# Shaping a nanobody against a bacterial response regulatory domain

Target, a bacterial response regulatory domain-containing protein: MKRIIILNEDLETQMRMYLALSTRYKVEIAEDEAMLMRMIRRKKPRLIFLDGEYSGYAREGKSITKTVRKIKKKYNELHVIAVLNSHANKETNSDHVLYHPVNEKDVRDAVQSLLELSPLTF

Starting binder, a 119-residue nanobody: QVQLQESGGGLVQAGGSLRLSCAASGSISSLSYVGWYRQAPGKLRELVAAILSSGELFYADSVKGRFTISRDNAKNTVYLQMNSLKAEDTAVYYCNAQLRESGRPYRYWGQGTQVTVSS

In silico complex, binder last:
């Protein structure tokens, strides 16, 4: 199964995404950015979710935008979905954006659109 | 703002049952997530069971069919009923909850209760 890693400190959102995806994908949770980066390197996921409200950004002078740019530069085929708290006009450079509160259909549809390209087969 | 206190742990024979309780100082009906985690010596903490605000439930594969998570909003208490206990269930069990305020999640942990399963 294709591997997905979630970095999201909102436990309800994290579990809702897990439940939406775990029947079709291998879903894992990263506890922080350091763990996420180790998991990307070692497990080679196809897609990750990043939390726009991740507490580590404030502590290290980082942003979700800079984090996405760094990840995509090194892992250019890794899909990134950002989960944001509001529609405030903020570019993330991610492949897709979801807004709180997430729902399971939107989570599944976003992942399917990025991972399950289905050209018509004759 | 939410304080969690676990109780109900102890020593039990394999095949036995325990009911853990997690009493909350604030209303549990406002919590967006409640979960039970466990940590055995030398191991990482692992999620055992959870209840979402929607009422959806999660169980780790290792406990499915043996453990039941529930909540009693009138008593501000979350329960973990543990049946058919095995030695591998020996751990410190922690209650964890999330309250979402003004779009931000706040996490709360209890101090833990020891469960020991003997042969």
């Amino acid at each position: 199964m294709k591997r997905i890693i979630i970095l999201n400190e909102d436990l309800e959102t994290q579990m809702r995404m897990y439940l939406a995806l775990s029947t079709r994908y291998k879903v894992e949770i990263a506890e922080d950015e350091a763990m996420l980066m180790r998991m990307i390197r070692r497990k080679k996921p196809r897609l990750i979710f990043l939390d726009g409200e991740y507490s580590g950004y404030a502590r290290e002078g980082k942003s979700i935008t800079k984090t996405v740019r760094k990840i995509k530069k090194k892992y250019n085929e890794l899909h990134v979905i950002a989960v944001l708290n509001s529609h405030a006009n903020k570019e993330t450079n991610s492949d897709h954006v979801l807004y709180h509160p997430v729902n399971e259909k939107d989570v599944r549809d976003a992942v399917q659109s990025l991972l399950e390209l289905s050209p018509l087969t004759f | 703002q939410v304080q969690l206190q676990e109780s109900g742990g102890g020593l039990v024979q394999a095949g036995g049952s325990l009911r853990l309780s997690c009493a909350a100082s604030g209303s549990i009906s406002s919590l967006s997530y409640v979960g039970w985690y466990r940590q055995a010596p030398g191991k990482l903490r692992e999620l055992v069971a959870a209840i979402l605000s929607s009422g959806e439930l999660f169980y780790a594969d290792s406990v499915k069919g043996r453990f039941t998570i529930s909540r009693d909003n009138a008593k501000n208490t979350v329960y973990l009923q543990m049946n058919s206990l095995k030695a591998e269930d020996t751990a410190v069990y922690y209650c964890n909850a999330q309250l979402r305020e003004s779009g931000r999640p706040y996490r709360y942990w209890g101090q833990g209760t020891q469960v020991t399963v003997s042969s």

The site on the target combines an acidic patch (E9, D10, E12) with a largely hydrophobic helical face (L11, M15, Y18, L19), beside the charged R16 and E104. The nanobody's CDR1 loop rests on target L11 and E12, CDR2 follows the helix, and CDR3 covers target E9 to L11. Numbering is sequential along each chain and follows no antibody scheme.

All structures here are modeled, and every verdict on binding is a prediction drawn from them, with nothing measured. Each variant is built from and compared with the template, meaning the best design so far. Substitutions are always in the binder.

## The helical face and the acidic patch

Problem: Binder S32 lies against target E12, and binder F58 against target M15, Y18 and L19. Do S32→P and F58→I improve recognition of the target?

Solution: No, predicted recognition worsens. The variant has no reliable placement on the target, so its contacts are unknown. Proline may distort CDR1, or isoleucine may cover less of the helix than the ring does.

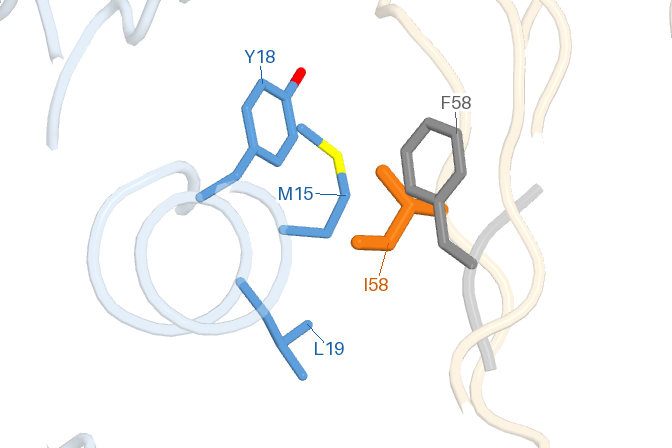
F58→I near target M15, Y18 and L19, with the old side chain gray, the new one orange and target residues blue. In every panel, a dashed line is a polar contact in that particular model; the description keeps to bonds found in a majority of the models.

Problem: Binder P105 rests on target D10, while binder R107 touches target E9 and L11 and hydrogen-bonds to the E9 backbone. What do P105→L and R107→Y do to the strength of the complex?

Solution: They are predicted to weaken it greatly, and the binding geometry becomes uncertain. Losing proline's rigidity, or a positive charge beside the acidic patch, could be responsible.

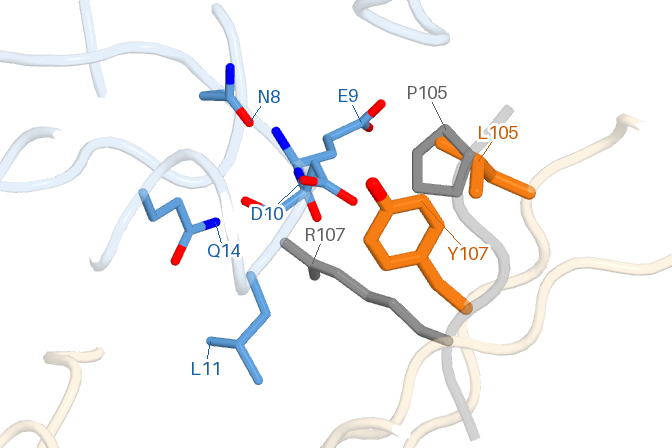
P105→L and R107→Y near target E9, D10 and L11.

Problem: Binder S54 only grazes target E12 and R16, and binder L57 has no lasting contact. How would S54→D and L57→P change engagement with the target?

Solution: They greatly strengthen modeled engagement, and this variant becomes the template. Binder D54 forms a salt bridge with target R16, and binder S53 adds a backbone hydrogen bond to target E12. P57 stays off the target but may stiffen CDR2. The charge pair is a plausible cause, though neither substitution is tested alone.

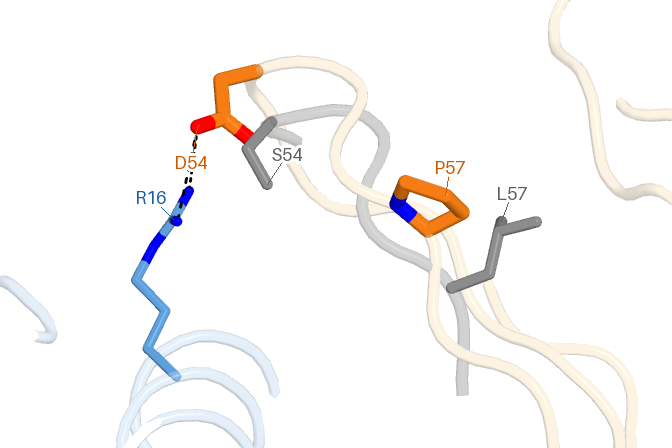
S54→D and L57→P with target R16.

Problem: Binder S53 now holds target E12 through two hydrogen bonds, and binder F58 covers target M15, Y18 and L19. What is the net effect of S53→L with F58→T?

Solution: A large net loss in predicted binding. L53 makes no persistent contact, T58 reaches only target M15, and binder E56 loses its salt bridge to target R16. Leucine lacks serine's hydroxyl and threonine is much smaller than phenylalanine, so both may contribute.

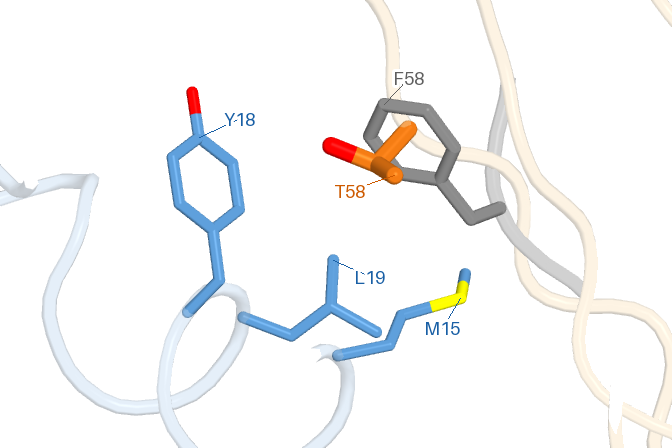
F58→T beside target M15, Y18 and L19.

## Around target D10, L11 and E12

Problem: Binder Q98 nestles against target D10 and L11, hydrogen-bonding to D10 and the L11 backbone. Binder R107 touches target L11 and bonds to the E9 backbone. Do Q98→K and R107→Y improve recognition?

Solution: No, computed recognition worsens sharply. K98 forms salt bridges with target D10 and E12, and Y107 bonds to target D10 and the L11 backbone, but binder R100 loses its bridge to D10. The lysine may be displacing an existing partner, so the new bonds need not add up to a gain.

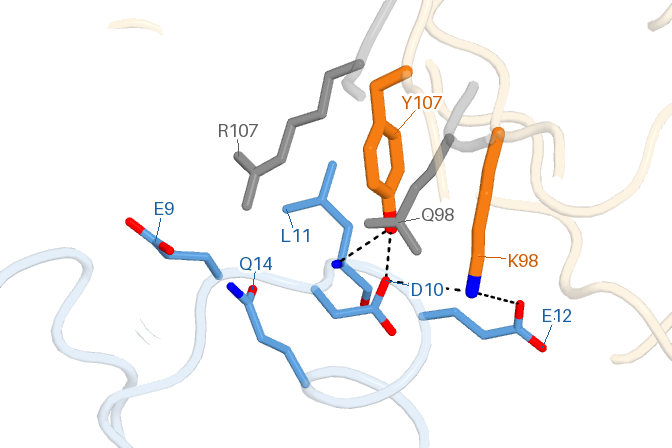
Q98→K and R107→Y near target E9, D10, L11 and E12.

Problem: Binder Y33 leans on target L11, and binder R100 pairs with target D10. What do Y33→E and R100→T do to the strength of the complex?

Solution: The complex is expected to be far weaker, and no dependable structure emerges. Adding an acid while removing a base probably suits this acidic surface poorly.

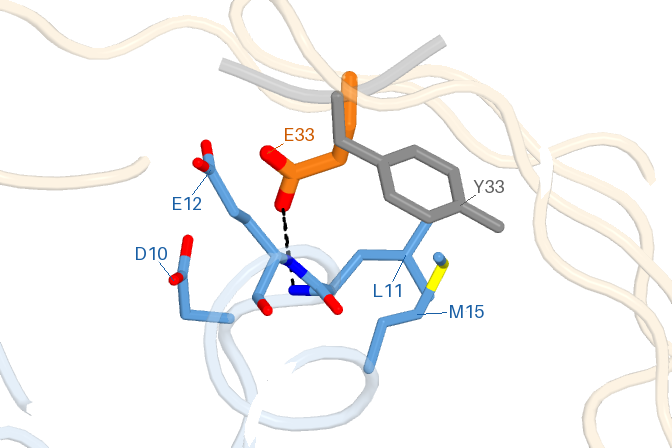
Y33→E near target D10, L11, E12 and M15.

Problem: Starting from those same contacts with target L11 and D10, how would Y33→E change engagement when paired with R100→Y?

Solution: Predicted engagement again weakens greatly, with the placement unresolved. Tyrosine, like threonine, cannot replace arginine's charge, but the shared Y33→E could also explain both results.

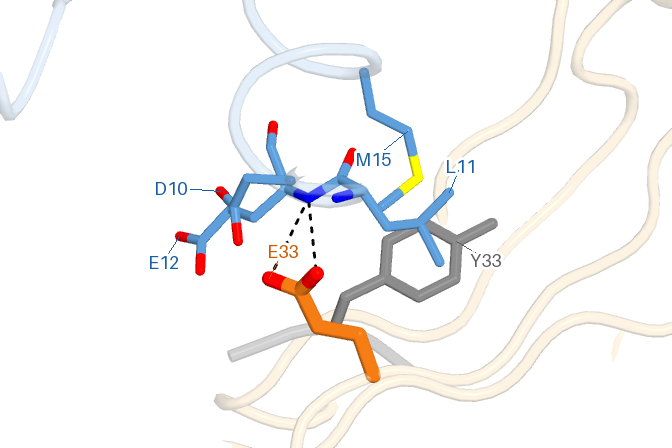
Y33→E, from the variant with R100→Y, beside target D10, L11, E12 and M15.

Problem: Binder S53 hydrogen-bonds to target E12, and binder D54 pairs with target R16. What is the net effect of S53→D with D54→R?

Solution: A net loss in modeled binding. D53 takes over the salt bridge to target R16 but sits close to the negative E12, while R54 finds no steady partner. Trading hydrogen bonds for repulsion likely costs more than is saved as binder E56 parts from target E104.

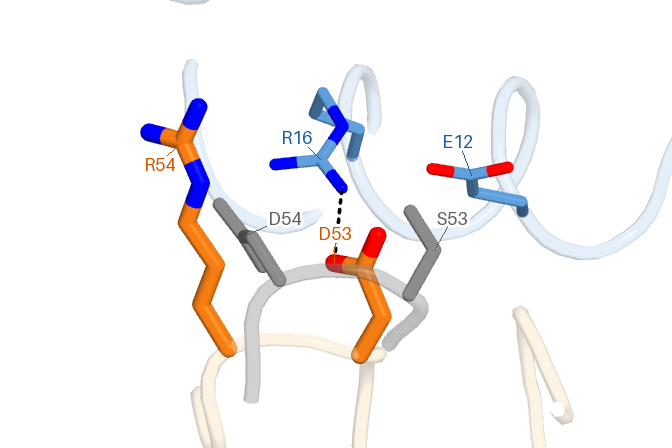
S53→D and D54→R with target E12 and R16.

Problem: Binder L52 fits against target E12, M15 and R16, and binder Q98 bonds to target D10 and L11. Do L52→M and Q98→W improve recognition?

Solution: No, predicted recognition is much worse, and the model cannot settle on a bound arrangement. Tryptophan may be too bulky for glutamine's polar niche, although the more flexible methionine could share the blame.

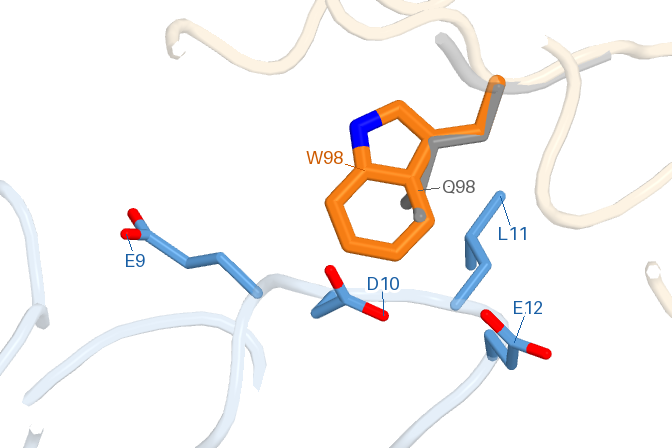
Q98→W laid onto the earlier design's pose, near target E9, D10, L11 and E12.

Problem: Binder Y33 and R107 both touch target L11, and R107 also bonds to the target's E9 backbone. What do Y33→I and R107→N do to the strength of the complex?

Solution: They weaken it severely in the prediction. No trustworthy contacts can be read, but both replacements are shorter and may fail to reach target L11.

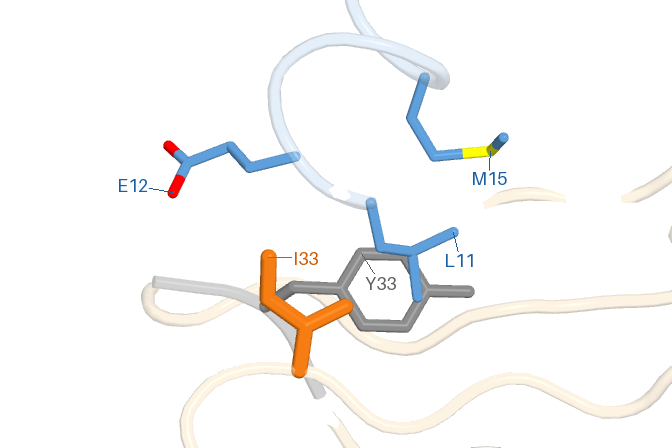
Y33→I near target L11, E12 and M15.

Problem: Binder F58 spans target M15, Y18 and L19, while binder Q98 bonds to target D10 and the L11 backbone. How would F58→Y and Q98→L change engagement?

Solution: Computed engagement becomes far weaker, and the binder's position is uncertain. Leucine cannot make glutamine's side-chain hydrogen bonds, which makes it a likelier cause than the modest change to the ring.

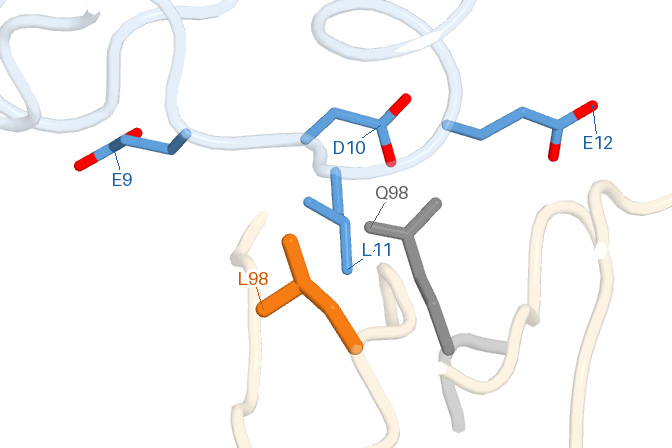
Q98→L near target E9, D10, L11 and E12.

## The helix around target M15 and its flanks

Problem: Binder L52 contacts target E12, M15 and R16. Binder E56 pairs with target R16 and touches L19, but lies near the target's acidic E104. What is the net effect of L52→I with E56→L?

Solution: A net gain in predicted binding, making this the template. I52 keeps the same partners, while L56 only brushes target R16, L19 and E104. Relief of repulsion may outweigh the lost salt bridge, but binder D54 now approaches target E104, so the contacts explain the gain only partly.

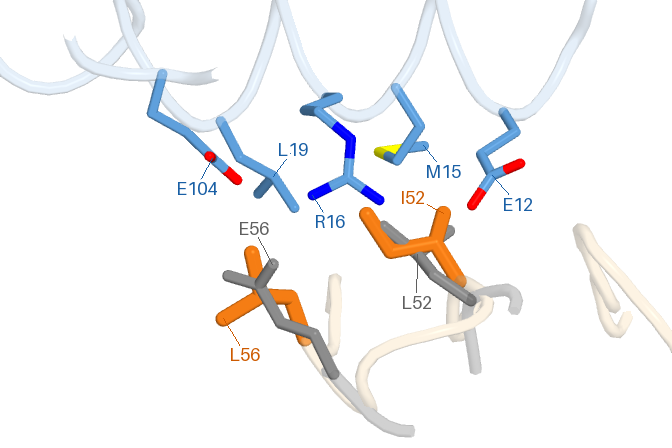
L52→I and E56→L among target E12, M15, R16, L19 and E104.

Problem: In this template, binder Y33 touches target L11 and M15, and binder R100 forms salt bridges with target D10 and E12. Do Y33→W and R100→L improve recognition?

Solution: No, modeled recognition falls steeply. W33 touches only target L11, L100 rests on target D10 without a countercharge, and binder F58 slips off target L19. Both the missing salt bridges and the poorer packing probably matter.

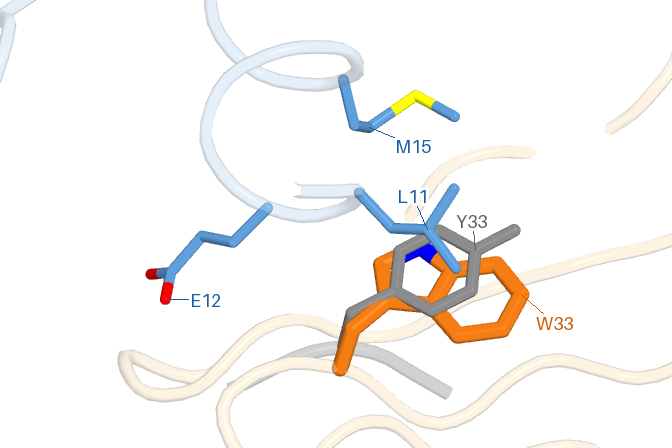
Y33→W beside target L11, E12 and M15.

Problem: Binder I52 sits on target E12, M15 and R16, and binder F58 on target M15, Y18 and L19. What do I52→L and F58→Y do to the strength of the complex?

Solution: They are predicted to strengthen it, and the variant becomes the template. Both positions keep their partners. Binder Y33 gains a backbone hydrogen bond to target E12, binder R100 bonds to target N85, and binder D54 now neighbors target E12 instead of E104. A subtle reseating may explain the gain, which also points toward Q98→L as the cause of the earlier loss with F58→Y.

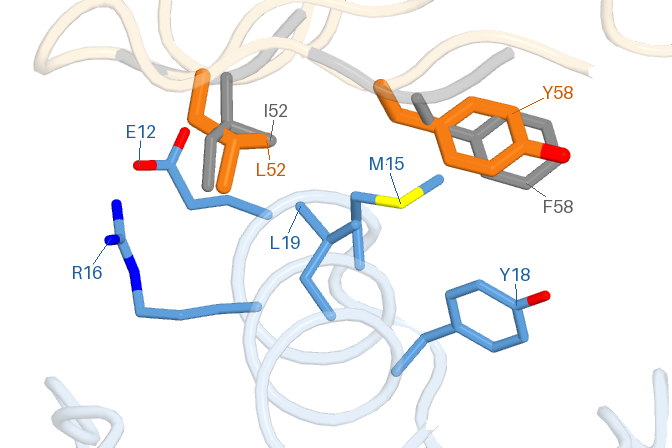
I52→L and F58→Y against target E12, M15, R16, Y18 and L19.

Problem: Binder S53 bonds twice to target E12, and binder Q98 both touches and bonds to target D10 and L11. How would S53→H and Q98→N change engagement?

Solution: They greatly weaken expected engagement. H53 touches target E12 but keeps only the backbone bond, and binder Y33 loses its own bond to that residue. N98 retains both hydrogen bonds but no longer packs against target D10. Side-chain size seems to matter closely at one or both positions.

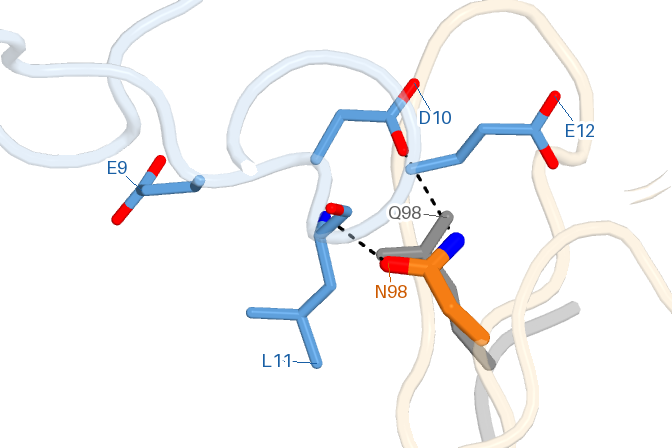
Q98→N near target E9, D10, L11 and E12.

Problem: Binder L52 lies against target E12, M15 and R16, and binder P105 against target D10. What is the net effect of L52→Y with P105→D?

Solution: A large net loss in predicted binding, with no credible bound structure. Tyrosine may crowd the helix, and aspartate may be repelled by target D10.

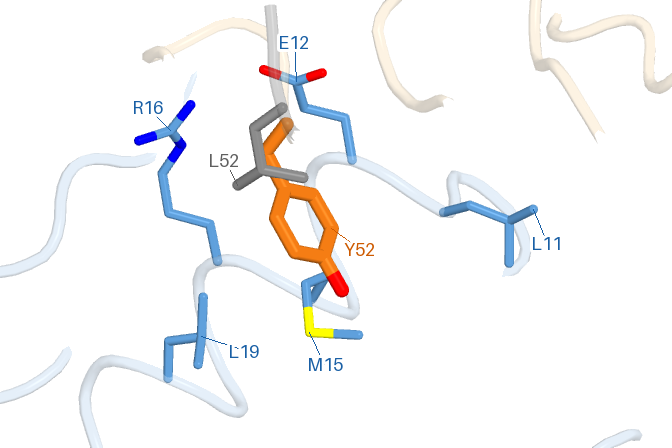
L52→Y laid onto the earlier design's pose, near target E12, M15 and R16.

## The whole interface

The best design overall carries S54→D, E56→L, L57→P and F58→Y, with position 52 back to leucine. It is predicted to bind far better than the starting nanobody, and its interface is modeled with confidence.

Final sequence: QVQLQESGGGLVQAGGSLRLSCAASGSISSLSYVGWYRQAPGKLRELVAAILSDGLPYYADSVKGRFTISRDNAKNTVYLQMNSLKAEDTAVYYCNAQLRESGRPYRYWGQGTQVTVSS

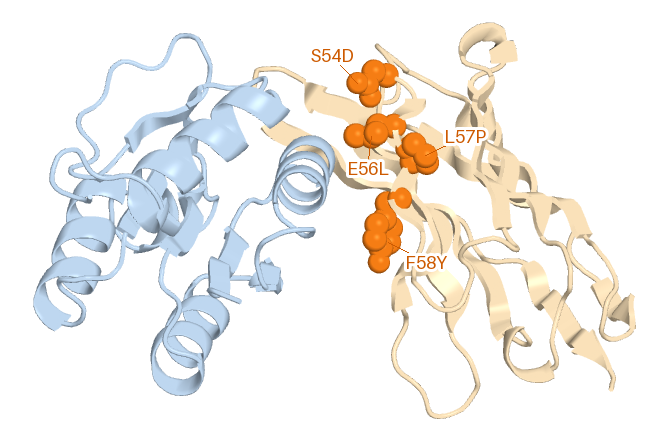
The final complex, with the target pale blue, the binder pale orange and side chains that differ from the start as orange spheres.

Along the target helix, the predictions favor leucine or isoleucine at binder position 52, an aromatic ring at 58 over target M15, Y18 and L19, and an uncharged leucine at 56, which finally rests on target L19. They also favor a small hydrogen-bonding serine at 53 for target E12 and an aspartate at 54 for target R16, accompanied by proline at 57. Around target D10 and L11, they favor keeping binder Y33 and P105 for packing, Q98 for its reach and hydrogen bonds, and the positive R100 and R107.

Because the substitutions come in pairs, these preferences for single positions remain inferences. Taken together, the predictions argue against acids at binder positions 33, 53 and 105, bulky rings at 52, 53 and 98, smaller side chains at 58, and any change that costs binder R100 its salt bridge to target D10.